# Interface mutations in a minibinder against ribosomal protein uL24

The starting design is a helical minibinder of 63 residues, modelled against strands and loops of the large ribosomal subunit protein uL24 from Geobacter metallireducens. All structures and effects on binding are computed predictions, not measurements.

Target sequence: MLDKKFHVKKGDTVSVIAGKDKSKTGKVIRILPKKDGVLVEGLNMVKRHMRARGNEPGGIVEKENPLHVSNVMLYCDKCKKPVRSKMNVLEDGKKVRVCIKCGDSFDK

Starting design: GPGEPVSQEQYFEAYFEAEDYAERLGAEELFNIAEEFFEEQDARISDDEIREMVDDILEYVAQ

Binder helix 1 supplies most of the interface. Its Tyr11, Phe12, Tyr15 and Phe16 cover a target surface that includes Leu32, Lys35, Leu39 and Pro66. Its Glu17, Glu19 and Asp20 form salt bridges with target Arg51, Arg30 and Arg53, respectively. On helix 3, Glu49 and Glu52 pair with target Lys35 and Lys34, and Tyr60 rests against target Arg30. Each mutant is compared with the baseline, the best design up to that point.

## Helix 3 and the aromatic face of helix 1

The binder bearing D56F is predicted to underperform the baseline. Binder Asp56, on helix 3, has no stable contact with the target, and the phenylalanine cannot be placed reliably. Losing an acid near a basic surface may be unfavorable, but the contacts do not establish a cause.

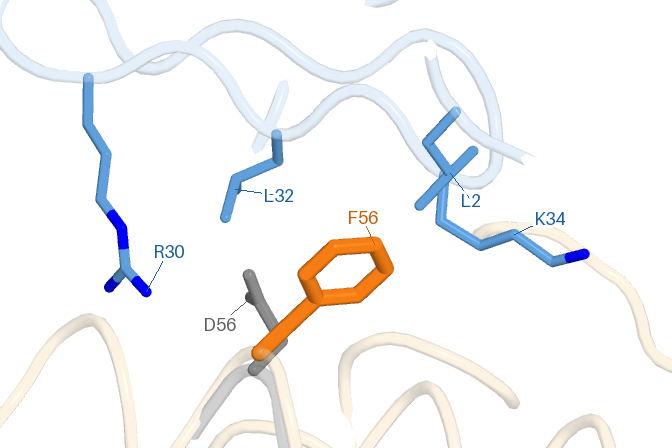
D56F near target Arg30, Leu32 and Lys34, with the old side chain gray, the new one orange and target residues blue. These views use one predicted model apiece and draw its polar contacts as dashes; some don't hold up in repeat predictions, and the text doesn't count them.

Consider F12W with Y60W, a pair that worsens predicted binding. Binder Phe12 sits against target Leu32, Lys35, Gly37 and Pro66, while Tyr60 meets target Arg30. Both rings become larger, but their new positions are uncertain, and the loss cannot be assigned to either.

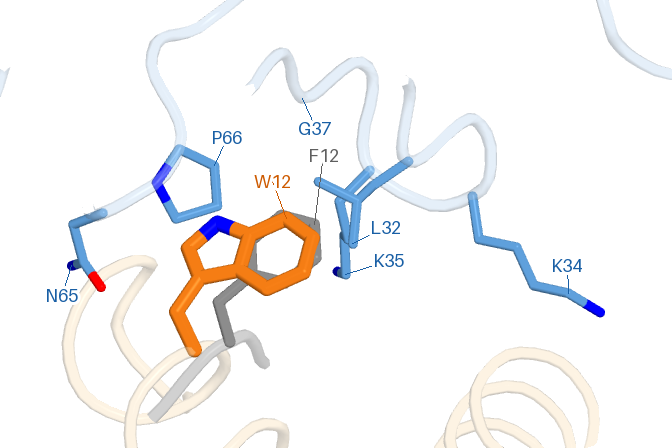
F12W beside target Leu32, Lys35, Gly37 and Pro66.

For Y15Q with Y60D, the call is that predicted binding is sharply down. Binder Tyr15 hydrogen-bonds to target Arg30 and touches Leu32, so this mutant removes both tyrosines that contact the arginine. No dependable pose emerges, though smaller polar side chains would plausibly cover this patch less well.

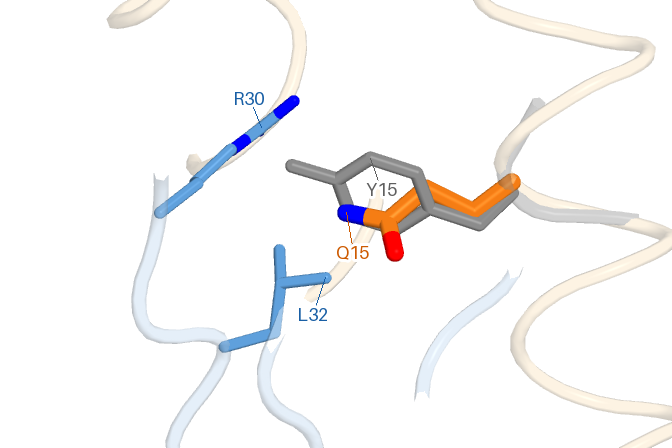
Y15Q overlaid on the baseline pose, with target Arg30 and Leu32.

## Polar contacts and neighboring rings

The binder bearing Q8M and D20E falls below the baseline in predicted binding. Binder Gln8 hydrogen-bonds to the backbone of target Lys35, whereas Met8 lies against Pro66 and His68. Binder Glu20 still touches target Met50 but lacks the aspartate's hydrogen bond to the Arg51 backbone and its salt bridge with Arg53.

Elsewhere, binder Tyr21 loses its hydrogen bond to target Arg51 and gains contact with Arg53. Binder Glu40 pairs with target Arg51 and binder Asp56 reaches target Lys34, while binder Tyr11 and Phe12 lose target Lys34 and Gly37, respectively. The new contacts apparently do not repay the lost ones.

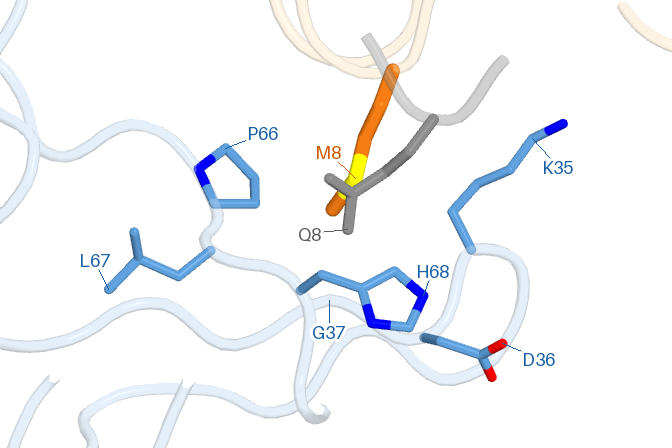
Q8M near target Lys35, Pro66 and His68.

Consider E19R, which is expected to worsen binding greatly. Binder Glu19 forms a salt bridge with target Arg30, and the mutation puts a positive charge in its place. The resulting geometry is unresolved, but repulsion between the arginines is a reasonable inference.

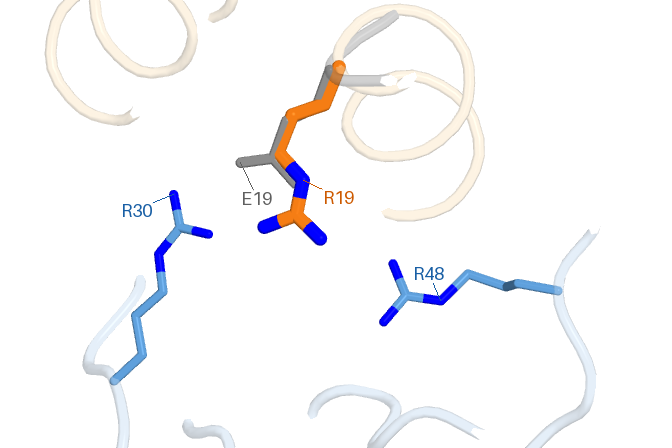
E19R overlaid on the baseline pose, with target Arg30 and Arg48.

The call for Y15W is a large drop in predicted binding. Tryptophan keeps an aromatic ring but adds bulk and has no hydroxyl. Its placement is unclear, although the result suggests that binder Tyr15 fits target Arg30 and Leu32 in a way that another large ring cannot simply reproduce.

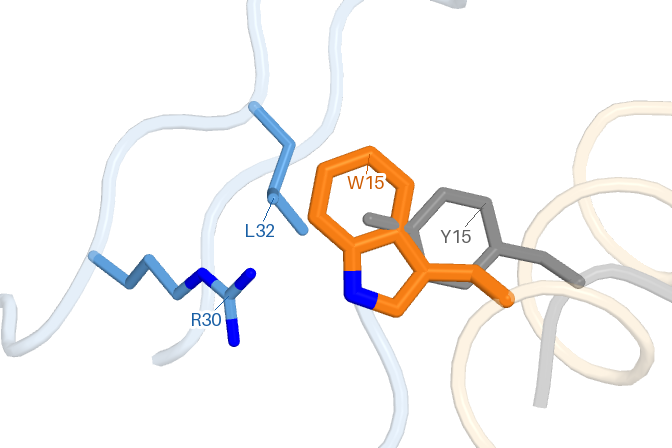
Y15W beside target Arg30 and Leu32.

The binder bearing Y21D and Y60W is predicted to underperform the baseline by a wide margin. Binder Tyr21 lies along target Arg51 and hydrogen-bonds to it. Aspartate offers a complementary charge but much less reach and surface. With no reliable pose, that loss cannot be separated from the change beside target Arg30.

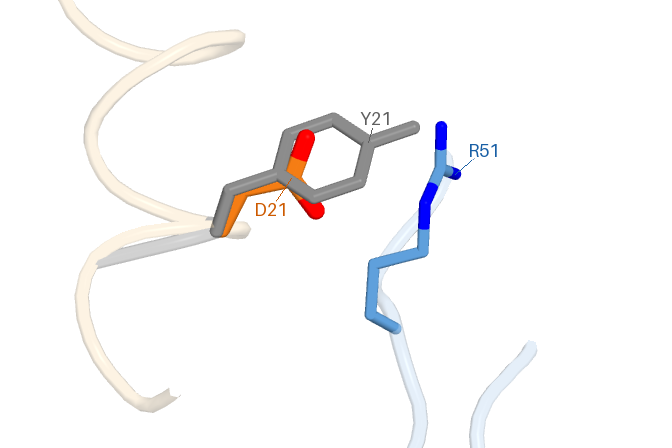
Y21D overlaid on the baseline pose, with target Arg51.

Consider F12E with R24K, which together weaken modelled binding severely. Neither new side chain is placed with confidence. Binder Arg24 only grazes target Ala52, and lysine preserves its charge. The likelier cost, though not isolated here, is a carboxylate replacing the ring against nonpolar target Leu32 and Pro66.

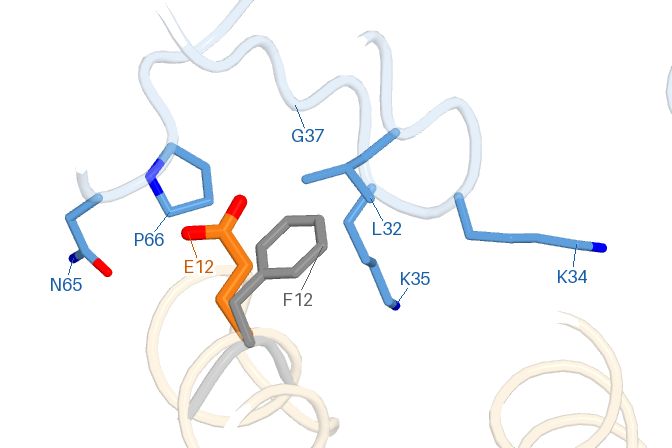
F12E overlaid on the baseline pose, with target Leu32, Lys35 and Pro66.

For E49M with Y60E, both on helix 3, predicted binding is down. Methionine cannot keep the salt bridge from binder Glu49 to target Lys35, and Glu60 gives up the ring against target Arg30. An acid could in principle pair with that arginine, but the model is too uncertain to show it.

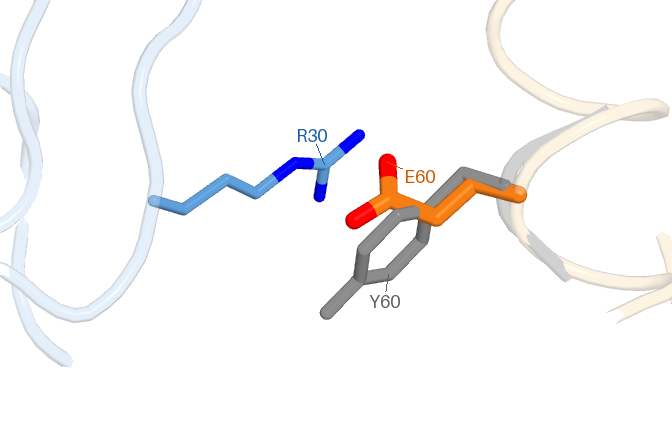
Y60E overlaid on the baseline pose, with target Arg30.

The binder bearing D20S and Y60R is predicted to trail the baseline badly. Serine lacks the charge that pairs binder Asp20 with target Arg53, and Arg60 brings a like charge toward target Arg30. Either could be costly, and the bound arrangement remains undetermined.

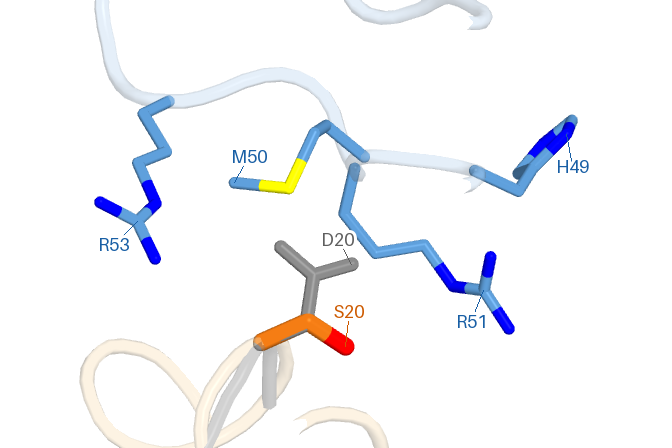
D20S overlaid on the baseline pose, with target Met50, Arg51 and Arg53.

Consider F12W with Y15F, a combination expected to bind much more weakly. Neither ring has a well-defined position. Binder Phe15 lacks the hydroxyl for a hydrogen bond to target Arg30, which may matter, since every replacement of Tyr15 so far accompanies a large loss. The share due to Trp12 is unknown.

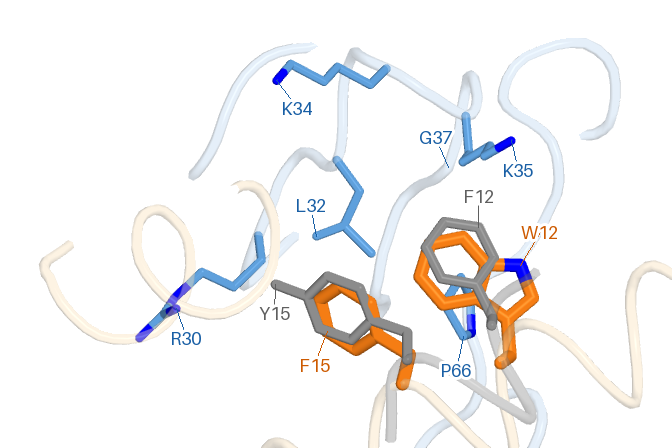
F12W and Y15F with target Arg30, Leu32, Lys35 and Pro66.

The call for Y15W with D20E is that computed binding is far down. The mutations alter the binder's hydrogen-bonding partners for target Arg30 and the Arg51 backbone, and no trustworthy pose results. Y15W alone already gives a large loss, so this says little about Glu20. The starting design remains the baseline.

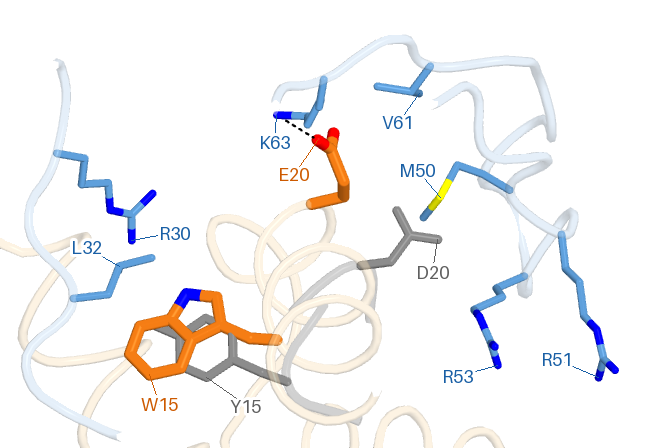
D20E and Y15W with target Arg30, Leu32, Met50, Arg51 and Arg53.

## The target loops at Arg51 and Lys34

The binder bearing R24E is predicted to outperform the baseline. Where binder Arg24 only brushes target Ala52, Glu24 lies against Arg51 and forms a salt bridge with it. The backbone of binder Asp20 also gains a hydrogen bond to that arginine, which in turn loses its salt bridge with binder Glu17 and its hydrogen bond with Tyr21. The benefit probably comes from replacing a poorly engaged positive charge with an acid beside a basic loop. R24E is carried forward.

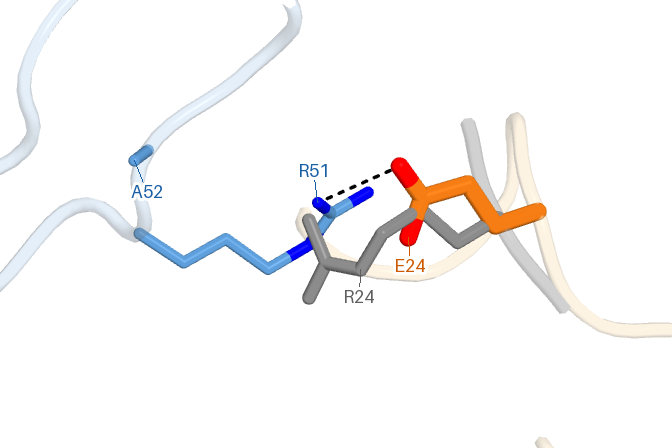
R24E beside target Arg51 and Ala52.

Consider F12W with D56E, a pair that greatly improves predicted binding. Binder Trp12 keeps contact with target Leu32, Lys35 and Pro66, though not Gly37. Binder Glu56, one methylene longer than the unengaged aspartate, reaches target Leu32, Pro33 and Lys34 and hydrogen-bonds to the Lys34 backbone. Meanwhile, binder Gln8 loses its hydrogen bond to target Lys35, and binder Tyr11 loses contact with target Lys34.

The new attachment from helix 3 is a plausible source of the gain, but neither mutation is tested alone. Both join R24E in the baseline.

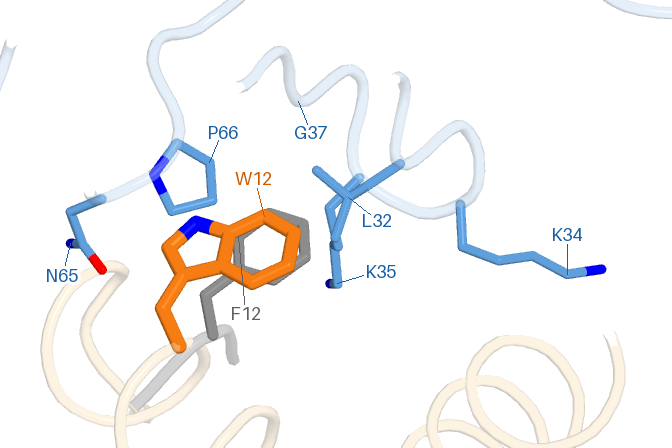
F12W among target Leu32, Lys34, Lys35 and Pro66.

For E56Q, predicted binding is steeply down. Binder Gln56 retains the hydrogen bond to the target Lys34 backbone and the contacts with Leu32 and Lys34, losing only Pro33. Because the two side chains are similar in size, the result suggests that negative charge matters beside this lysine-bearing loop, in addition to reach.

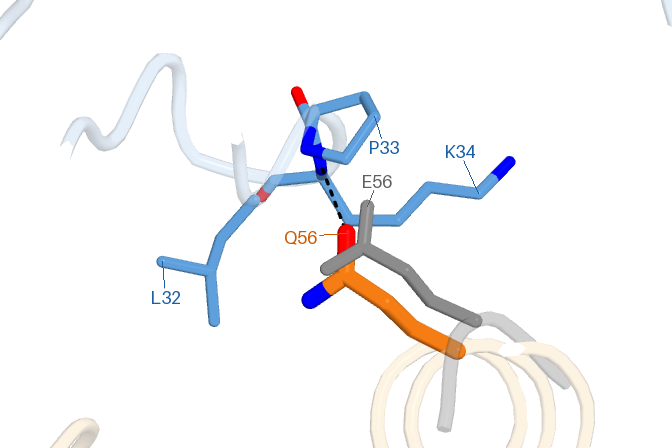
E56Q beside target Leu32, Pro33 and Lys34.

## The middle of helix 1

The binder bearing Y11W is predicted to fall far short of the baseline. Binder Trp11 rests on target Lys35 as the tyrosine does, while binder Glu56 loses contact with target Pro33. The larger ring may disturb the fit along this loop, but so small a change in contacts does not explain the size of the loss.

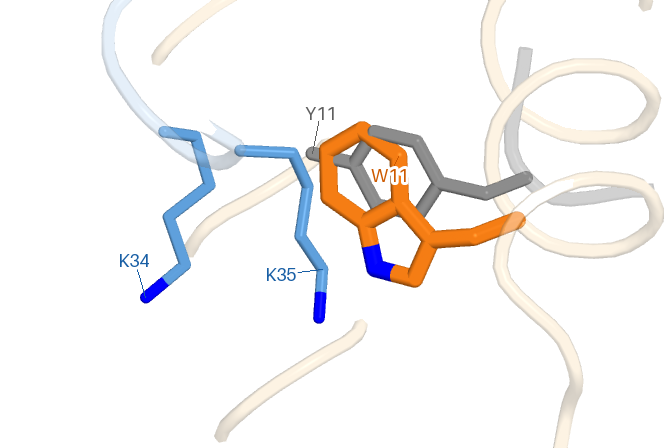
Y11W beside target Lys34 and Lys35.

Consider F16N, which strongly reduces modelled binding. In the baseline, binder Phe16 contacts target Leu32, Arg48 and Pro66. The asparagine cannot be positioned reliably, and a small polar amide is probably a poor substitute for a ring against leucine, proline and the hydrocarbon portion of arginine.

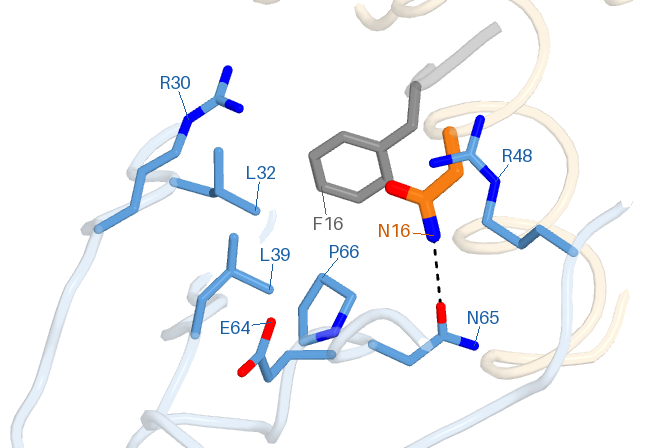
F16N near target Leu32, Leu39, Arg48 and Pro66.

The call for E19D is that predicted binding is much lower. Binder Asp19 keeps the salt bridge with target Arg30, and binder Tyr15 and Phe16 gain packing contacts with target Arg30 and Leu39, respectively. These contacts do not account for the result, although the shorter acid may impose a less favorable geometry. Glu19 is retained.

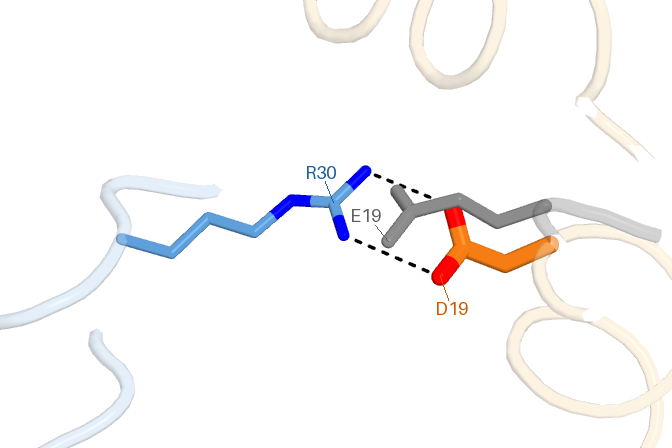
E19D beside target Arg30.

## The assembled interface

The best design carries F12W, R24E and D56E. It is predicted to bind far better than the starting design, and its interface is modelled with confidence.

Final design: GPGEPVSQEQYWEAYFEAEDYAEELGAEELFNIAEEFFEEQDARISDDEIREMVDEILEYVAQ

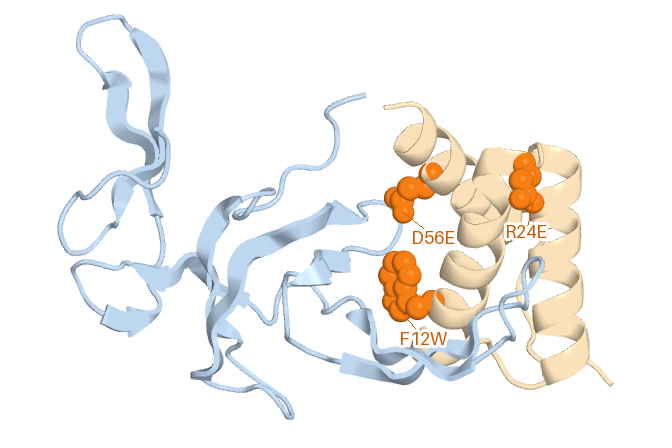
The final complex, with the target pale blue, the binder pale orange and the side chains changed by F12W, R24E and D56E as orange spheres.

Against this target, the predictions favor an aromatic center on helix 1. Binder Trp12 and Phe16 cover target Leu32 and Pro66, Tyr11 lies along target Lys35, and Tyr15 hydrogen-bonds to target Arg30. Tryptophan at position 12 is supported only alongside Glu24 and Glu56. Binder Tyr21 and Tyr60 add rings against target Arg51 and Arg30, although their replacements are tested only in double mutants.

Around that center, the predictions favor acids with enough reach: binder Glu19 for target Arg30, Glu24 for Arg51, and Glu56 for the loop at Lys34. Double mutants give weaker support for keeping binder Glu49, which pairs with target Lys35, and binder Asp20, whose backbone hydrogen-bonds to target Arg53 in the final model.

The predictions disfavor arginine at binder positions 19 and 24, small polar or charged replacements for the central rings, and tryptophan at positions 11 and 15. Even conservative changes can carry a large predicted cost, with position 19 favoring the length of glutamate and position 56 its charge.